A tryptophan on a target helix is the landmark of this site: a broad aromatic face that a binder can cover with greasy side chains. The target is a STAS/SEC14 domain-containing protein from Rhodospirillales, and the sequence shown may be only one domain of it. The structures and binding outcomes described here all came from a prediction model, and none was measured in a lab.

Target sequence: MIELLPETKGNLIAVKMSGTVTEADMDMYFGRVEEIFLQERIEHLLLDWSELDGWAPGARTVGTWFGMHHRALMGRVAVLADNIWEDETVRITDIFQSATVRRFTPAEREKAMAWIREG

Starting binder: MEVPVENPKNDILEVHIVDGERISMQKYRREGGEWVLIDEISIKRDDEEAREYAKLLFRTIEIIKANYLNSEEAKRRADEALEILREILRR

Co-folded model of the target and the binder:
Amino acid sequence: MIELLPETKGNLIAVKMSGTVTEADMDMYFGRVEEIFLQERIEHLLLDWSELDGWAPGARTVGTWFGMHHRALMGRVAVLADNIWEDETVRITDIFQSATVRRFTPAEREKAMAWIREG
Amino acid sequence: MEVPVENPKNDILEVHIVDGERISMQKYRREGGEWVLIDEISIKRDDEEAREYAKLLFRTIEIIKANYLNSEEAKRRADEALEILREILRR
Repeated sequence: MIELLPETKGNLIAVKMSGTVTEADMDMYFGRVEEIFLQERIEHLLLDWSELDGWAPGARTVGTWFGMHHRALMGRVAVLADNIWEDETVRITDIFQSATVRRFTPAEREKAMAWIREG
Repeated sequence: MEVPVENPKNDILEVHIVDGERISMQKYRREGGEWVLIDEISIKRDDEEAREYAKLLFRTIEIIKANYLNSEEAKRRADEALEILREILRR
């Protein structure tokens, strides 16, 4: 499942991904988020993976192209995740070459938000 | 077919180029009265990766057509782009 978080406003998109994220989840999420990208100067992303179990077939590929499509304008990308997601965080870093990507533990949500607001 | 959209809040122009050979997105920023290219993604229609990116572009162009295009010419260009993308997605 993917859901927009209440922190989404201004130049920040914050989303939570939970359970097994499917291609259909990514397709719906992209549609909802793309309207925000067309209306706002989005510079920051918070990805909450604290309850993420994994990706169903096709979902990771859709997420990669979504990231690639929006990479040029990203400043800070915070990932709330356990260390089991470290390799996936590295992949996110490769996608957002112009951005600064940082992983925080799920308990460090406030620290992640403070870090985003500094950028 | 070119489907442009300008984001009014941050001086960004996106141009989506969909033709019989390539699917592309170009992103420009307004700097000193000029549009400066800041990013481009361009994939041959026949490449294996084209299907995955075509899905994303299809959704983007649907949103643009529904919410950001006011002329019948622009809507027709968007429809032509969507038809090409639909053909790629059927493969």

The tryptophan is W65. Near it on the target lie F30, F66 and H69, with acidic E23, E34 and E35 around them. Further along come L38, E40 and R41, and also R71, A72 and L73. The starting binder, a 91-residue minibinder, covers this surface with four strands and a long helix. Every swap below is in the binder, and each mutant is compared with the current lead, which at first is the starting design.

## M25->K

This mutant swapped M25, on strand 3, for lysine. The modelled interaction got far weaker, so the starting design stayed the current lead. M25 had rested against the target's H69. With lysine there, the model no longer settled on a reliable way to dock the two proteins. A likely reason is that a charged side chain is a poor replacement for a greasy one at this contact.

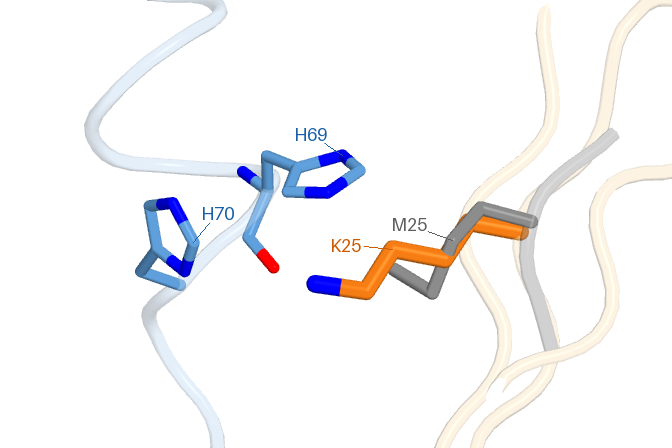
M25->K near target residues H69 and H70, with the old side chain in gray, the new one in orange, the target in blue, and the mutant laid onto the earlier design's pose. These views use one predicted model apiece and draw its polar contacts as dashes; the text follows the consensus of the predictions, so the two can differ.

## E14->R and L56->I

Here E14, on strand 2, became arginine, and L56, on the helix, became isoleucine. The pair brought a clear predicted gain and became the current lead. E14 had sat close to the target's E34, negative beside negative. R14 formed a salt bridge with E34 instead and also touched L38. I56 kept its predecessor's contacts with F30, W65, F66 and H69. The charge reversal probably helped, though the two swaps were never separated.

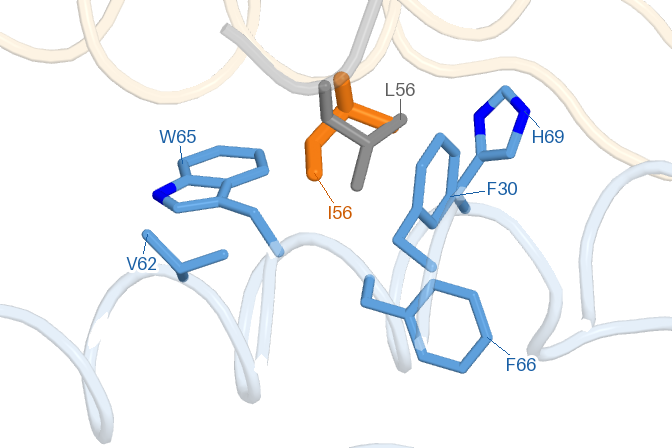
L56->I beside target residues F30, V62, W65, F66 and H69.

## K9->F, R14->K, M25->R and I38->L

Four swaps came together: K9 to phenylalanine, R14 to lysine, M25 to arginine and I38 to leucine. The result was a large predicted loss, and the lead was kept. K9, in a loop, had paired with the target's E40, while I38, on strand 4, had only light contact with A72 and L73. The mutant had no dependable docked pose, so its new contacts can't be read. Losing the positive charge opposite E40 may have hurt, but any of the four could be to blame.

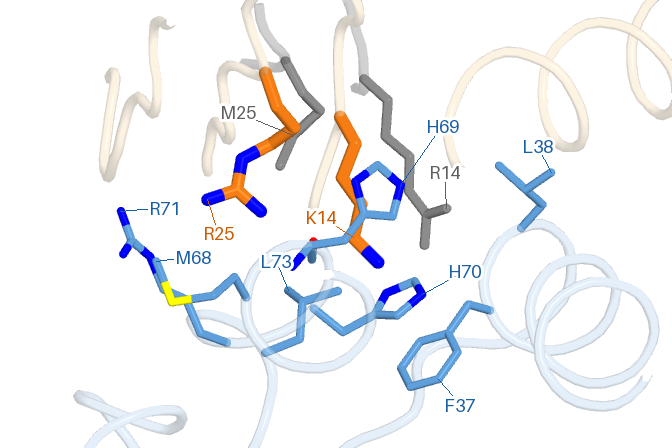
R14->K and M25->R near target residues L38, H69 and R71, with the mutant laid onto the earlier design's pose.

## K9->Y and Y53->F

K9 became tyrosine and Y53, on the helix, became phenylalanine. The modelled interaction was much weaker, and the lead did not change. Y53 had covered the target's W65 and H69 and hydrogen-bonded to H69. Phenylalanine is still aromatic but lacks the hydroxyl, and tyrosine at position 9 has no charge to offer the target's E40. Either change could plausibly matter, and this mutant can't tell them apart.

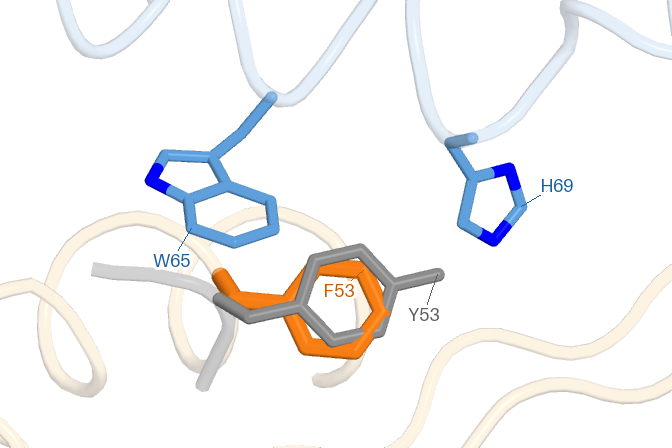
Y53->F beside target residues W65 and H69.

## K9->M and I63->F

This time K9 became methionine, and I63, on the helix, became phenylalanine. Again there was a steep predicted loss, and the lead stood. I63 had nestled against the target's G31, E34 and L38. Methionine, like the other replacements tried at position 9, can't form the salt bridge with E40, and phenylalanine may be too bulky for the spot I63 filled. The model was unsure of the docking, so both ideas remain guesses.

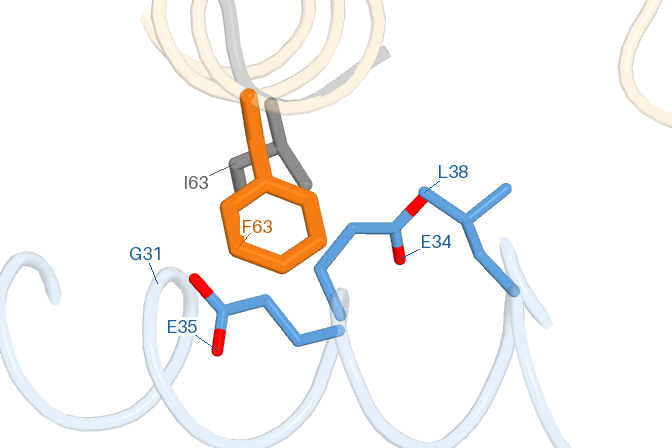
I63->F near target residues G31, E34, E35 and L38, with the mutant laid onto the earlier design's pose.

## K9->Y and L57->F

K9->Y returned, now joined by L57->F on the helix. The modelled interaction weakened greatly, and the lead was retained. L57 had only grazed the target's H69, whereas K9 held the salt bridge with E40. That makes the lost charge the likelier problem, but the pairing leaves it unproven.

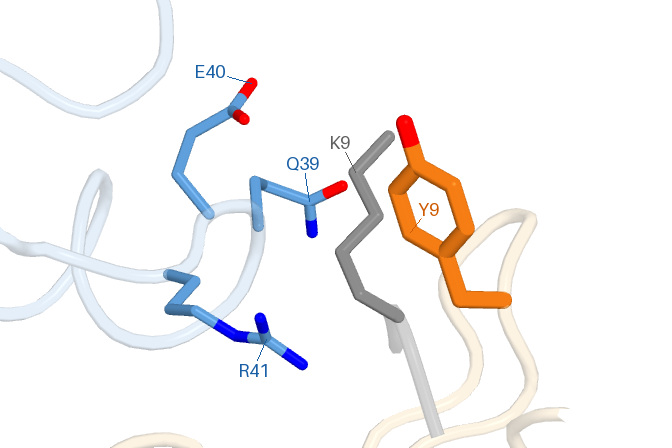
K9->Y near target residues Q39, E40 and R41.

## Y53->K and K55->Q

Two helix positions changed: Y53 to lysine and K55 to glutamine. The predicted loss was large, and the lead held its place. Y53 had lain over the target's W65 and H69, and K55 had formed a salt bridge with E23. Lysine gives up the aromatic ring, and glutamine gives up the charge. Both probably cost something, in shares that can't be worked out.

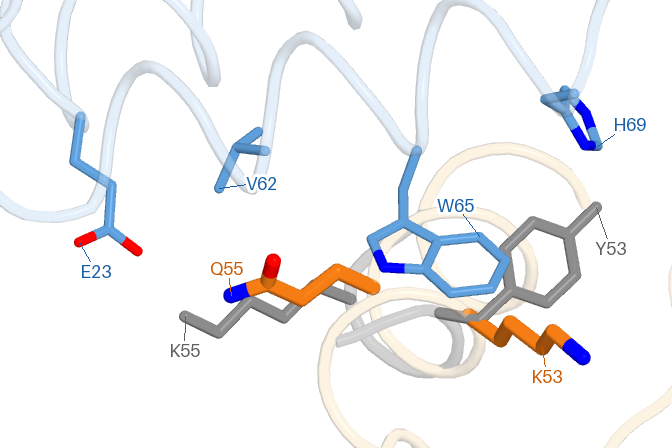
Y53->K and K55->Q near target residues E23, W65 and H69, with the mutant laid onto the earlier design's pose.

## D39->S

D39, on strand 4, was swapped for serine and nothing else changed. The modelled interaction became far weaker, so the lead carried on. D39 had formed a salt bridge with the target's R71 and rested on A72. Serine is smaller and uncharged, so the lost salt bridge is the natural suspect. Because this swap stood alone, the loss belongs to position 39.

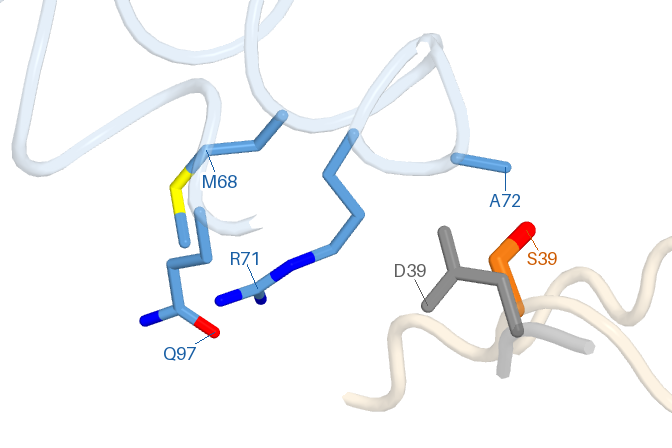
D39->S near target residues M68, R71, A72 and Q97.

## D39->K and E52->D

D39 now became lysine, alongside E52->D on the helix. The outcome was another heavy predicted loss, with no change of lead. Lysine would put a positive charge where the target's R71 is already positive, which probably explains much of it. E52 had touched T61 and W65, and its shorter replacement keeps the negative charge, but its own effect can't be seen here.

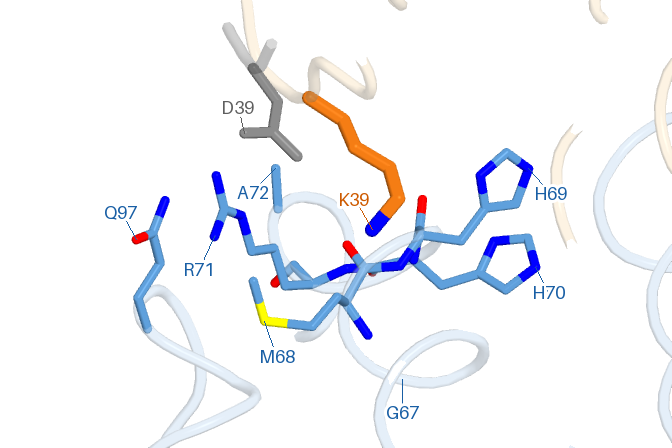
D39->K near target residues M68, R71 and A72, with the mutant laid onto the earlier design's pose.

## H16->F and E40->Q

H16, on strand 2, became phenylalanine, and the binder's own E40, on strand 4, became glutamine. The modelled interaction got stronger, and this mutant became the current lead. The contacts at the swapped positions don't explain why: F16 brushed the target's H69 just as H16 had, and the backbone at position 40 kept its hydrogen bond to R71. The visible change was in a loop, where N10 gained a hydrogen bond to the backbone of the target's L38 and new contacts with Q39 and E40.

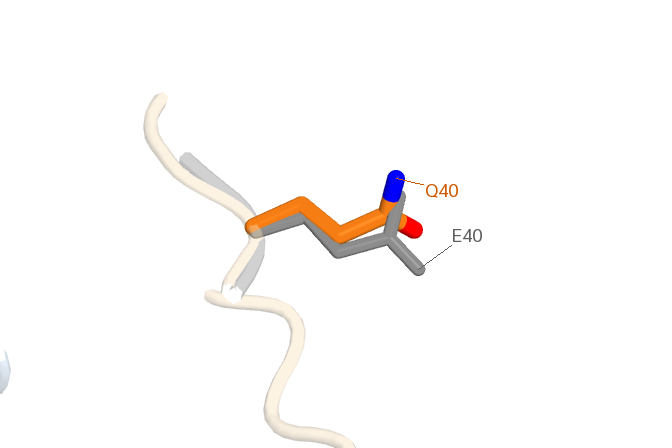
E40->Q on the binder, with no target residue close enough to be drawn.

## R29->Y, I41->R, I56->T and I63->R

This mutant combined R29->Y on strand 3, I41->R on strand 4, and I56->T and I63->R on the helix. Its modelled interaction was far weaker, and the lead remained. I41 had rested on the target's M68, and I56 on F30, W65, F66 and H69. Placing charged or polar side chains against those greasy neighbors is a probable cause, though no single swap can be blamed.

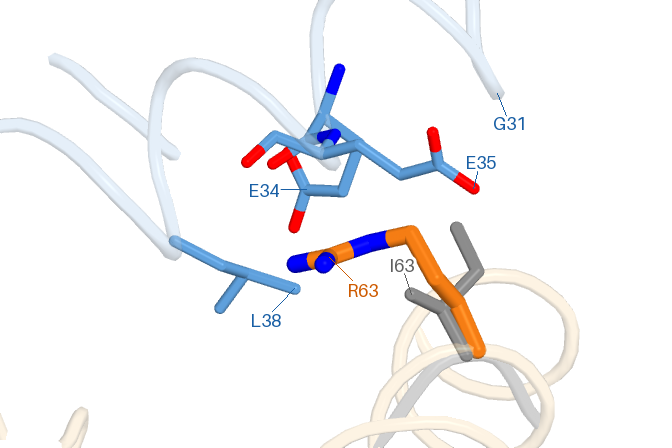
I63->R near target residues G31, E34, E35 and L38, with the mutant laid onto the earlier design's pose.

## K27->V

K27, on strand 3, was swapped alone for valine. That produced a predicted gain, and the mutant became the current lead. K27 had hydrogen-bonded to the backbone of the target's H69. V27 gave that up and rested on A72 instead, where a small greasy side chain is probably a good match. Elsewhere, V5 regained contact with L38, while N10 lost its hydrogen bond to the L38 backbone.

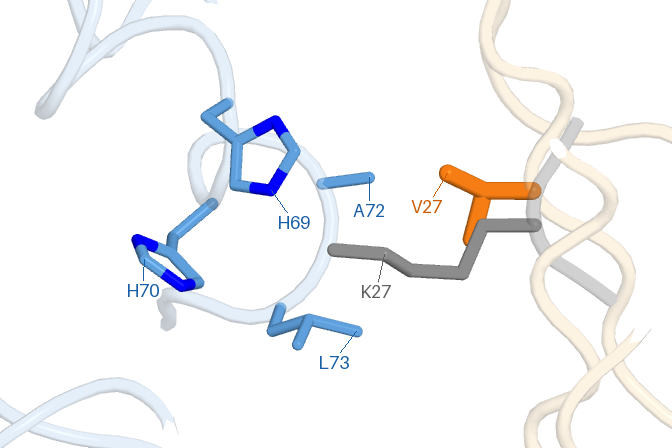
K27->V near target residues H69, H70, A72 and L73.

## Q40->Y, E52->D, L57->M and N67->R

Four swaps arrived at once: Q40->Y on strand 4, and E52->D, L57->M and N67->R on the helix. The modelled interaction strengthened, and this mutant took over as the current lead. R67 formed a new salt bridge with the target's E35, a sensible match of opposite charges. D52 touched W65 as well as T61. Y40 still only skimmed R71, and M57 had no lasting contact. R67 offers the clearest reason for the gain, but the credit can't be divided.

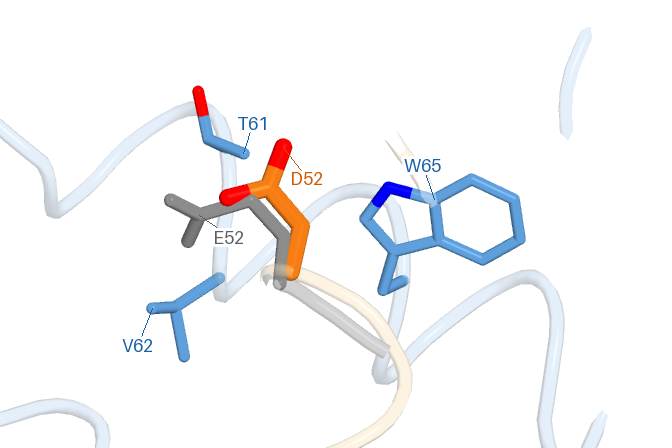
E52->D near target residues T61, V62 and W65.

## R59->S

R59, on the helix, became serine. The modelled interaction weakened severely, and the lead was unchanged. R59 had hydrogen-bonded to the backbone of the target's D27 while lying against F30. The shorter S59 still touched F30 but lost the hydrogen bond, which probably accounts for part of the damage. A new salt bridge from K55 to D27 did not make up for it.

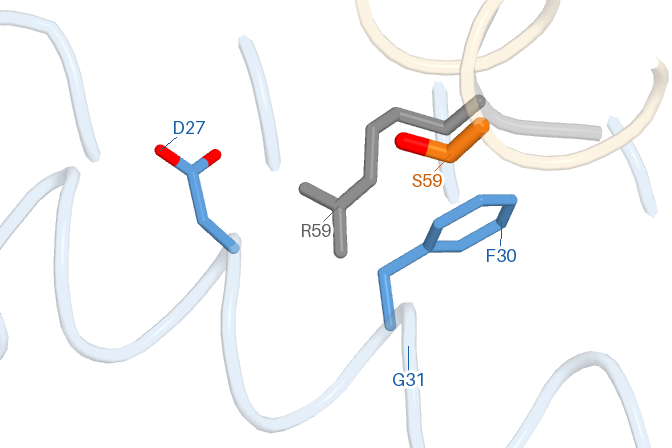
R59->S near target residues D27, F30 and G31.

## R29->V and I38->F

R29 became valine and I38 became phenylalanine. The pair gave a predicted loss, though not a drastic one, and the lead was kept. F38 actually touched more of the target, reaching L73 as well as A72. Meanwhile V5 lost its contact with L38, and N7 lost hydrogen bonds to the backbone of F37 and E40. The larger ring may have disturbed its surroundings, but the pairing leaves that open.

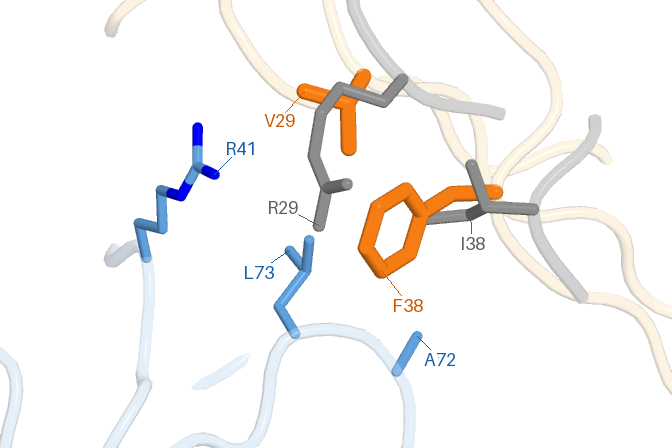
R29->V and I38->F near target residues R41, A72 and L73.

## R14->Y and M25->K

R14 became tyrosine, and M25 was again swapped for lysine. The modelled interaction got weaker, so the lead stayed. R14 had held a salt bridge with the target's E34 and a hydrogen bond to H69. Y14 rested on L38 instead, with no charge to answer E34, which is a likely cost. K25 still touched H69 and hydrogen-bonded to its backbone, yet that was not enough to rescue the pair.

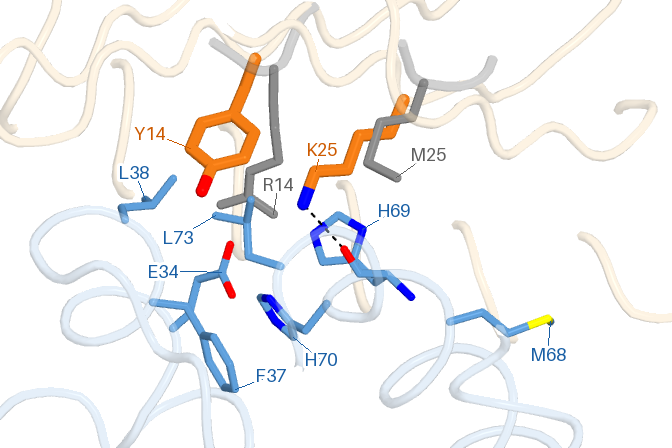
R14->Y and M25->K near target residues E34, L38 and H69.

## R67->G and Y68->E

At the end of the helix, R67 became glycine and Y68 became glutamate. A predicted loss followed, and the lead was not replaced. R67 had paired with the target's E35, while Y68 had covered L38 and Q39 and hydrogen-bonded to Q39. Neither replacement kept a lasting contact with the target. The loss of those interactions is the probable cause, shared in unknown proportion.

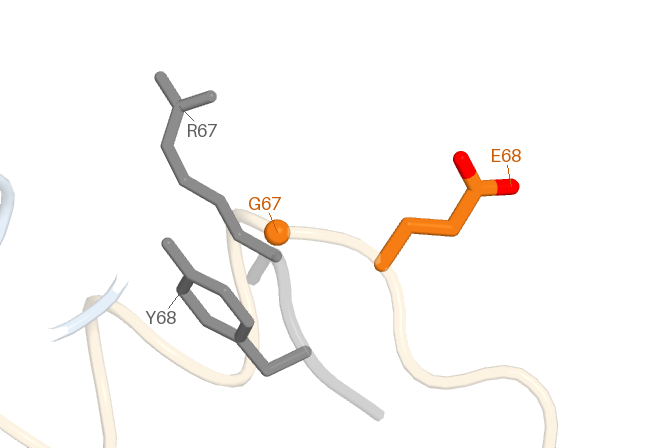
R67->G and Y68->E, with the old binder laid onto the new pose and no target residue close enough to be drawn.

## The final design

The strongest predicted binder was the mutant that introduced Y40, D52, M57 and R67, built on the earlier gains. Its modelled interaction is far stronger than the starting design's.

Final binder: MEVPVENPKNDILRVFIVDGERISMQVYRREGGEWVLIDYISIKRDDEEARDYAKIMFRTIEIIKARYLNSEEAKRRADEALEILREILRR

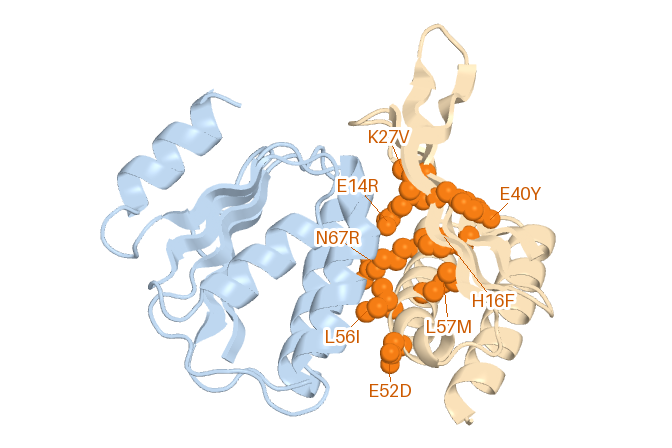
The whole final complex, with the target in pale blue, the binder in pale orange, and side chains that differ from the start as orange spheres.

## What this target wants from a binder

The predictions favor a greasy, partly aromatic center ringed by well-matched charges. Over the target's W65, F30 and H69, they favor isoleucine at 56 and tyrosine at 53. Methionine suits position 25 beside H69, and lysine failed there even on its own. Valine at 27, against A72, is the best-supported greasy swap, because it was tested alone.

Around that center, charge should oppose charge. Aspartate at 39 faces R71, and losing it was costly by itself. Arginine at 59 also mattered by itself, reaching the backbone of D27. Lysine at 9 opposite E40, arginine at 14 opposite E34 and arginine at 67 opposite E35 fit the same pattern, but those positions were only tested alongside other swaps. So were tyrosine at 68 and isoleucine at 38 and 63, where every replacement tried came with a predicted loss.

What to avoid is like charge facing like charge, charged side chains pushed against the greasy center, and trading a salt bridge for a merely greasy contact at the rim.